The surface this nanobody covers lies on a MobA-like NTP transferase domain-containing protein from Micrococcales. It is built from two helical stretches with neighboring loop and strand residues, and it mixes nonpolar side chains with hydrogen-bonding and charged groups.

Target sequence: MPVDDGSVIRREYFALILAGGRSSRLHHTAPAPTPDKPLLRDSSGTLLEHSLRELSRWADVPSQRCVIVGPQDLPVPAGTTVTREDPPFSGPAAAIHAGLVAVGRLLSPQDDAGSRSEPWVYLTAADMPQSGPGFTALRKAVESTEATVDAAVGIDDHHWQPLLSLVRWSAALQAFGPDSAGASIRSRLSKLNLVEAPIPHAAGADVDTWEDAVTLGFTSVTGEEDS

Starting nanobody: EVQVVESGGGLVQPGGSLRLSCAASGFSFSFSDSLIGWYRQAPGNQHERVAIITSAGYTIYPDSVKGRFTISRDNAKNTGYLQMNSLKSEDTAVYYCATWPFQRGASSKVYWGQGTQVTVSS

Backbone model:
């Protein structure tokens, strides 16, 4: 970890959760109308609630350091920031840009102890309910490498999992600049000085279709008792 | 409507200084909660971010300008500044101010100025 003018630079961790897609594959494959993916439920809560718990438990990122990019009316804990790419549905890289701007509003030049802060951001989505061990692997990769590394990207069986990444905020805002509409996450991450972090296969298991929802147990469609 | 206007560009010799201004108007919400950035583009190149300042005063710079450029803001005037010292020929570019107004729960729209030319030439 670099040391500047006799002080220690401490990493401060935030999270950016994509939750604003159209859920088109889910809706096309579902046997009946269903909510968008972040609101699919199991017995313990919605996919979005699971994502927030995974970040709190496995990454020690409380909801006040989480930014959700999605509809403004999403039910979120108090202190959680919600934002949206402009225009809506401009693609996942544009959503990441919007989320990084919102993270910027949470930053301070010093942490509570007066140490200089180096902000890092988990990039993830509200469709991977078992993602927690992935966050552990990402942090280990970042904390065990040289200070010149700007990112860790999750890999599983030699394939990048771009929405299991941990990025330096300043470098990510460069890579995911205001011109991000229509760009892929992979193309923007490739601009960063990164390391690959092996993650457990289950961490990247996501809900894209109704079959995925059945497999992962997210088939309850409301928080209400069945009527 | 939100408007952003840059000023302060011009011709300067190597080693010289310029101060760019970024005046914002038409915000329906607090300018002090916005992010302000300066970007530059030379012919044939992509936009390069040269500075960001957050609402709380956190700043970032790329290595190419660190120590030479300073971003600041005057929230009472809805204005951001870029102080550019020790200018080099490679700093020649059109400089653009970007602002991201904040409204809780709203989109993160970026507003650009029209740009101001900076030319560093002997």
């Amino acid at each position: 970890m670099p040391v500047d003018d006799g002080s220690v630079i401490r990493r401060e961790y935030f999270a950016l959760i994509l939750a604003g897609g159209r859920s088109s594959r889910l809706h096309h494959t579902a046997p009946a109308p269903t909510p968008d993916k972040p609101l699919l439920r199991d017995s313990s809560g919605t996919l979005l609630e699971h994502s927030l718990r995974e970040l709190s438990r496995w990454a020690d990122v409380p909801s006040q350091r989480c930014v959700i990019v999605g509809p403004q009316d999403l039910p979120v804990p108090a202190g959680t920031t919600v934002t949206r790419e402009d225009p809506p549905f401009s693609g996942p890289a544009a959503a990441i840009h919007a989320g990084l701007v919102a993270v910027g509003r949470l930053l301070s030049p010093q942490d509570d102890a007066g140490s200089r802060s180096e902000p890092w951001v988990y990039l993830t989505a509200a469709d991977m309910p078992q993602s927690g061990p992935g966050f552990t692997a990402l942090r280990k990769a970042v904390e065990s490498t040289e200070a010149t590394v700007d990112a860790a990207v999750g890999i599983d069986d030699h394939h990048w999992q771009p929405l299991l990444s941990l990025v330096r905020w300043s470098a990510a805002l460069q890579a995911f600049g205001p011109d991000s509409a229509g760009a892929s996450i992979r193309s923007r991450l490739s601009k960063l000085n990164l390391v690959e972090a092996p993650i457990p296969h289950a961490a990247g298991a996501d809900v894209d279709t109704w079959e995925d929802a059945v497999t992962l147990g997210f088939t309850s469609v409301t928080g209400e008792e069945d009527s | 409507e939100v408007q952003v206007v840059e000023s302060g560009g011009g011709l300067v010799q190597p080693g010289g200084s310029l101060r760019l201004s970024c005046a914002a108007s038409g915000f329906s919400f607090s300018f002090s909660d916005s992010l302000i950035g300066w970007y530059r583009q030379a012919p044939g190149n992509q936009h390069e971010r040269v500075a960001i300042i957050t609402s709380a005063g956190y700043t970032i710079y790329p290595d190419s300008v660190k120590g030479r450029f300073t971003i600041s803001r005057d929230n009472a005037k809805n204005t951001g500044y870029l102080q550019m010292n020790s200018l080099k020929s490679e700093d020649t570019a059109v400089y653009y101010c970007a602002t991201w107004p904040f409204q809780r729960g709203a989109s993160s729209k970026v507003y650009w100025g029209q740009g101001t030319q900076v030319t560093v030439s002997s």

All structures here are computed, and every statement about binding is a prediction from a modeled interface, not a measurement. Residues are numbered sequentially along each chain, without an antibody numbering scheme.

At the start, the binder's L35 in CDR1 rests on target V101, G104 and R105. In CDR2, Y58 lies against target L107, P119 and W169, while W100 in CDR3 meets target H97 and V101. Each design is made from the baseline, the best variant so far, and compared with it.

Introduced into the starting nanobody, G57→W/G105→Y produces essentially no change in predicted binding. The tryptophan in CDR2 only grazes target Q110, where glycine has no steady partner. The tyrosine in CDR3 turns fleeting contact with target Q72 and V82 into packing on Q72. Both rings seem peripheral, and the baseline stays.

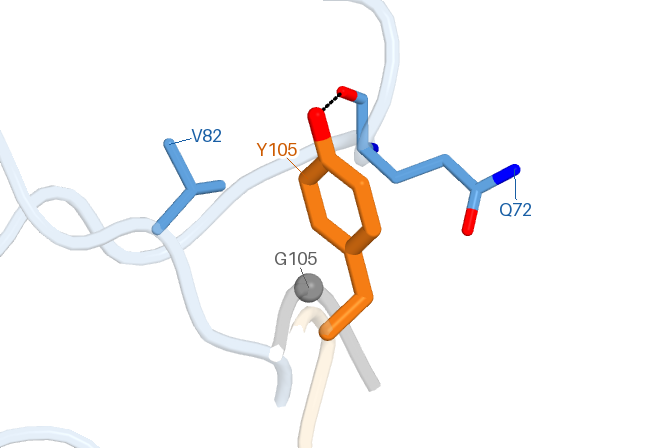
G105→Y beside target Q72 and V82, with the old side chain in gray, the new one in orange and target residues in blue. The close-ups each come from a single predicted structure, whose polar contacts are dashed; the text follows the consensus of the predictions, so the two can differ.

The predicted effect of T54→D/F102→I on binding is strongly unfavorable. In the baseline, T54 in CDR2 sits against target G104, and F102 in CDR3 leans on target R105. The variant cannot be placed reliably and is dropped. Burying a carboxylate or removing a ring from beside an arginine could each be costly, but the two effects cannot be separated.

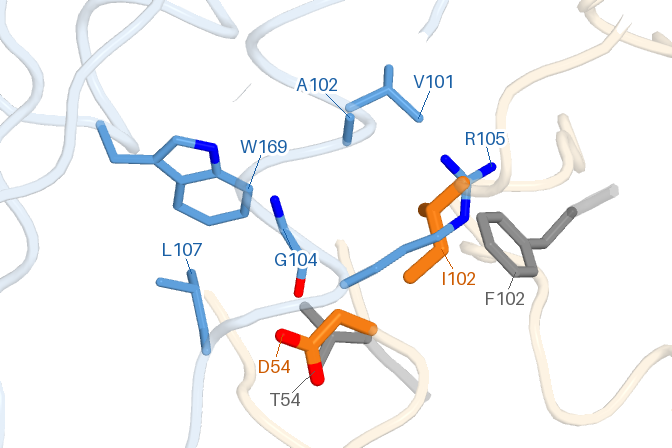
T54→D/F102→I laid onto the earlier design's pose, near target G104 and R105.

With G105→N/S107→A, the modeled binder appears to hold the target more tightly. In CDR3, N105 gains a backbone hydrogen bond to target Q72, which glycine only brushes, and residue 107 shifts its packing from target D86 to R84. The loop may sit better, although binder L35 loses contact with target G104. Both substitutions enter the baseline.

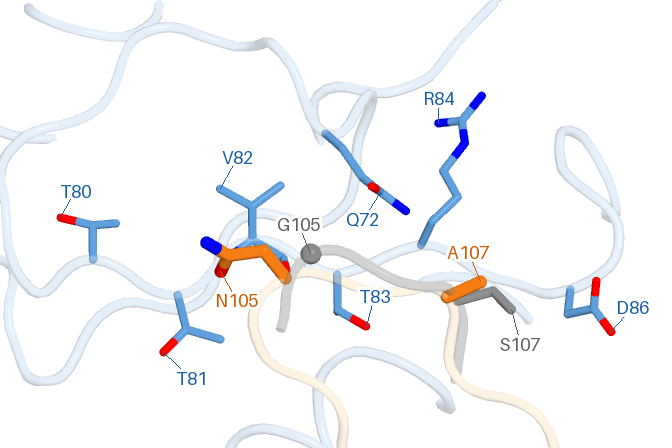
G105→N and S107→A with target Q72, R84 and D86.

Introduced into this baseline, A56→G produces a predicted gain in binding and is kept. The CDR2 alanine lightly touches target L107 and P109, and glycine only P109, while binder L35 regains target G104. Because the substitution adds no contact of its own, the benefit may come from extra room or backbone freedom that lets its neighbors settle.

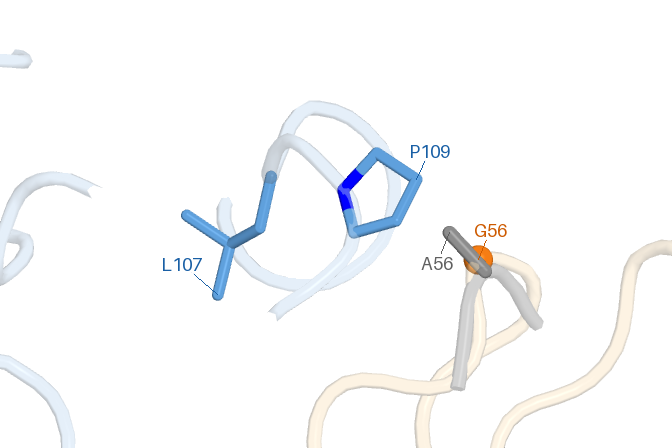
A56→G next to target L107 and P109.

For L35→E/Y58→N, the computed effect on binding is a large loss. The leucine covers target V101 and G104, and the tyrosine spans target L107, Q110, P119 and W169. No dependable pose emerges for the variant, but charged and polar groups are plausibly poor matches for these largely nonpolar patches. The baseline stands.

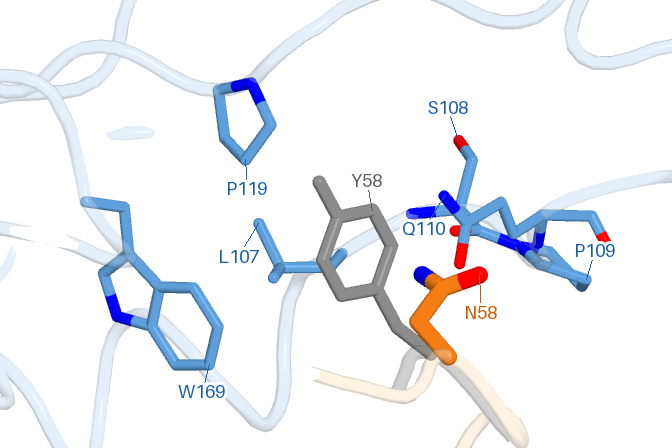
Y58→N laid onto the earlier design's pose, with target L107, Q110, P119 and W169.

With I60→N/A107→S, the binder is predicted to bind more tightly, and both are carried forward. In CDR2, N60 keeps the isoleucine's contact with target S170 but leaves W169, which binder I52 picks up in place of target L173. Serine 107 trades packing on target R84 for a hydrogen bond to T83 and a backbone hydrogen bond to R105. Either the repacking or the polar contacts could account for the gain.

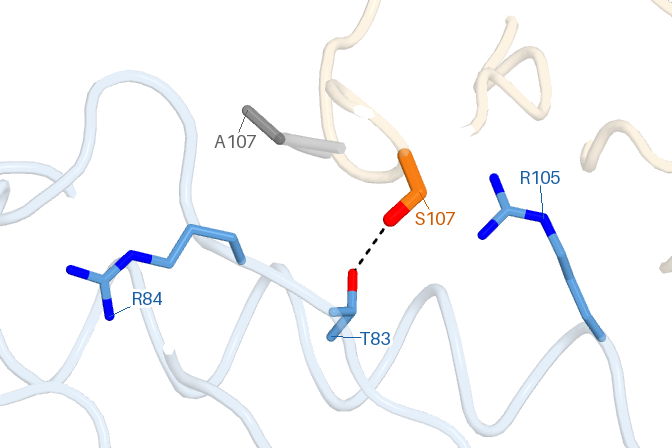
A107→S near target T83, R84 and R105, with the old binder laid onto the new pose.

Added to the baseline, T54→S/G57→E/W100→M produces a large loss in predicted binding and is set aside. Methionine still reaches target V101 but lacks the tryptophan's packing and hydrogen bond with H97 and its backbone bond to R105. Serine 54 keeps target G104 and loses L107 and W169, while the new glutamate finds no steady partner. A new salt bridge from binder D33 to target R105 does not compensate. The missing indole is a likely contributor, though it is not tested alone.

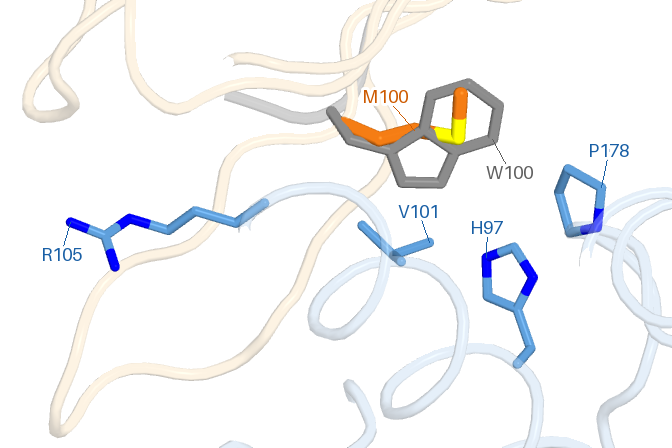
W100→M with target H97, V101, R105 and P178.

The modeled effect of G57→D/V110→P is also strongly unfavorable, and neither is kept. Binder residue 57 still skims target P109, and residue 110 in CDR3 still rests on target P178, so the contacts do not explain the result. Replacing glycine and introducing proline both restrict the backbone, which may matter here.

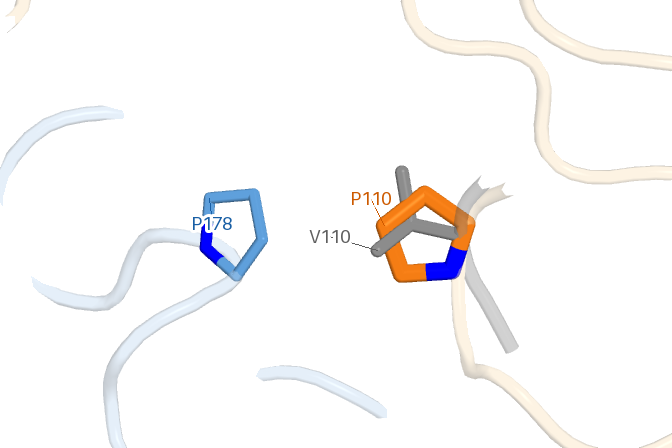
V110→P against target P178.

With S55→N/N60→D/S107→D, binding appears tighter in the model, and this design becomes the baseline. In CDR2, N55 packs against target R105, which serine scarcely reaches. The binder's D60 adds a hydrogen bond to its contact with target S170, a natural pairing of carboxylate and hydroxyl. Aspartate 107 gives up the hydrogen bonds to target T83 and R105, which suggests that they are dispensable in this setting.

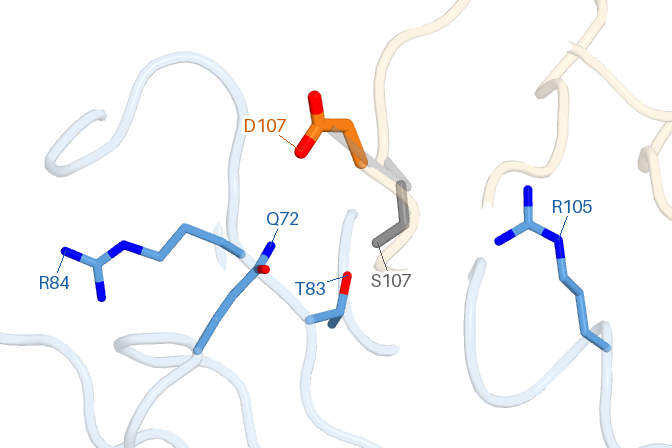
S107→D with target Q72, T83, R84 and R105.

Introduced together, L35→F/N55→D/V110→L produces a steep drop in predicted binding and is not retained. Phenylalanine keeps the leucine's partners, D55 forms a salt bridge with target R105, and L110 stays on target P178. However, binder W100 loses its hold on target H97 and its backbone bond to R105. One reading is that a bulkier neighbor displaces the tryptophan, at a cost the salt bridge cannot repay.

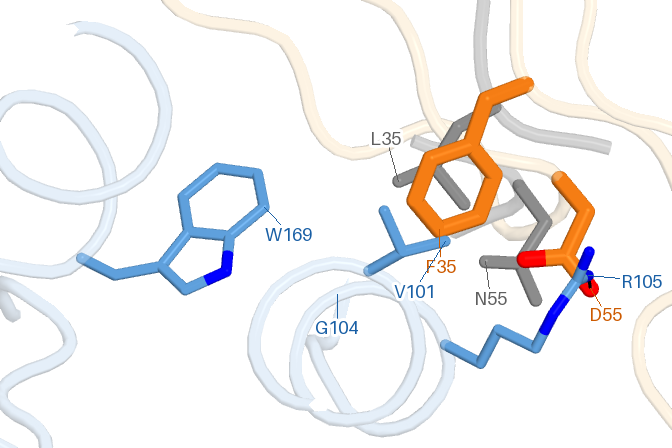
L35→F and N55→D with target V101, G104, R105 and W169.

The predicted effect of Y58→I alone is strongly unfavorable, so tyrosine stays. Isoleucine contacts target L107, S108 and P109 but no longer reaches P119 or W169. Binder I52 also loses target W169, and binder L35 and T54 both lose target G104. Hydrophobicity alone seems insufficient here, since the long, flat ring probably both spans the patch and helps seat its neighbors.

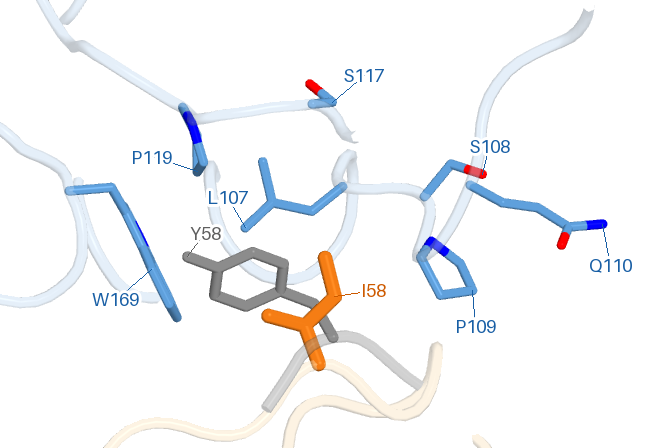
Y58→I with target L107, S108, P109, P119 and W169.

With D33→G/Y58→F, the binder is expected to bind about as tightly as before, and the baseline is unchanged. Phenylalanine retains target L107, P119 and W169 and adds S108 and P109, suggesting that the ring matters more than the hydroxyl. In CDR1, residue 33 bonds to target R105 through its backbone, which glycine can also do.

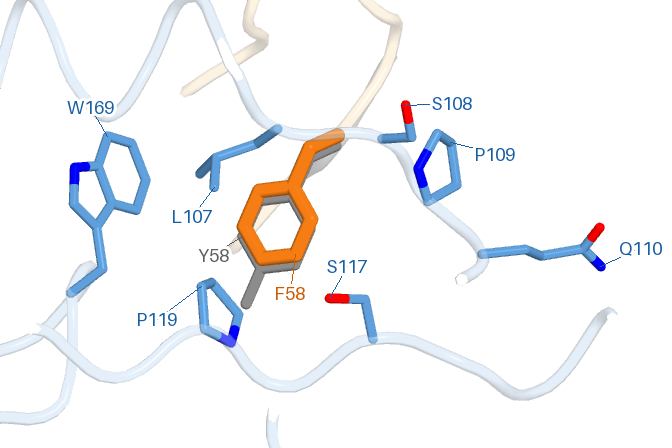
Y58→F with target L107, S108, P109, P119 and W169.

Introduced into the baseline, N55→H produces a loss in predicted binding, and asparagine is kept. Histidine still lies against target R105 and even adds a hydrogen bond to its backbone, so the contacts offer no clear reason for the decline.

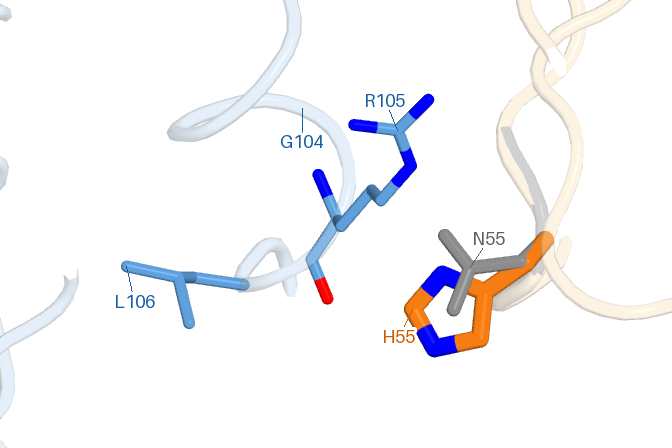
N55→H beside target G104, R105 and L106.

For N55→D/Y58→D/A106→S, the computed effect is strongly unfavorable, and the variant, which has no reliable pose, is dropped. In the baseline, N55 meets target R105, Y58 covers target L107, P119 and W169, and A106 in CDR3 has no lasting contact. Exchanging the ring for a short, charged side chain is the likeliest cause, in line with the other variants at position 58.

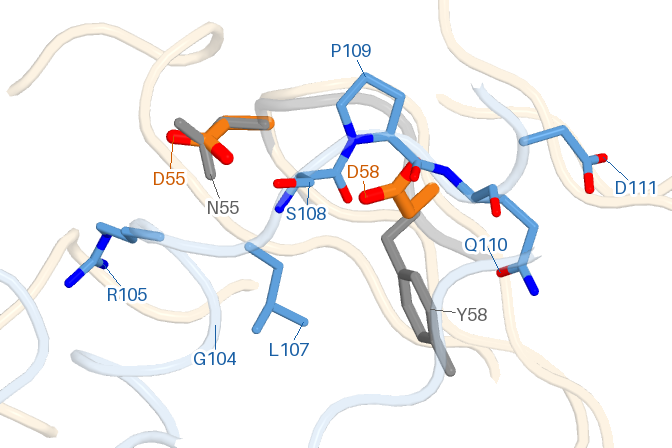
Y58→D and N55→D laid onto the earlier design's pose, near target R105, L107 and P109.

The best design overall is the baseline set by S55→N/N60→D/S107→D. It differs from the start by S55→N/A56→G/I60→D/G105→N/S107→D, has a confidently modeled interface and is predicted to bind far better.

Final nanobody: EVQVVESGGGLVQPGGSLRLSCAASGFSFSFSDSLIGWYRQAPGNQHERVAIITNGGYTDYPDSVKGRFTISRDNAKNTGYLQMNSLKSEDTAVYYCATWPFQRNADSKVYWGQGTQVTVSS

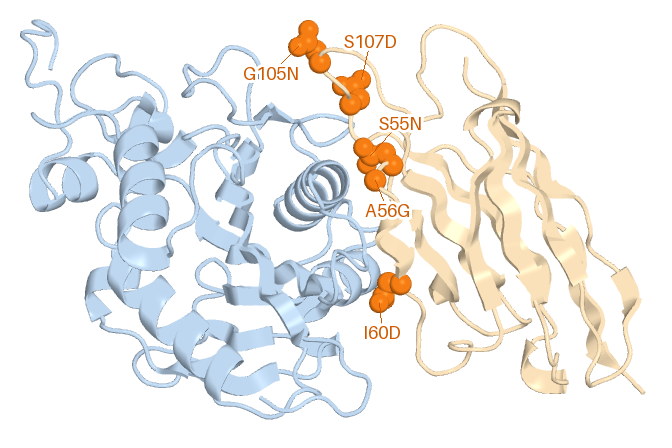
The whole final complex, with the target in pale blue, the binder in pale orange and the side chains that differ from the start as orange spheres.

Against this target, the predictions favor an aromatic ring at binder position 58, tyrosine or apparently phenylalanine, spanning target L107, P119 and W169. They also favor tryptophan at 100, seated on target H97 and V101. Around these, binder L35, T54 and F102 cover the target helix from V101 to R105, and binder V110 meets target P178, although the evidence for these residues and W100 comes from combined substitutions.

In CDR2, the preferred residues are glycine at 56, asparagine over histidine at 55 and, less certainly, a small polar partner for target S170 at 60. Binder position 107 seems permissive, since alanine, serine and aspartate each appear in an improved design. The models disfavor a nonaromatic residue at 58 and, with less certainty, acidic side chains at 35 or 54, extra bulk at 35 or 110, and proline at 110. A new hydrogen bond or salt bridge does not guarantee better predicted binding, least of all when the design disturbs the packing of Y58 or W100.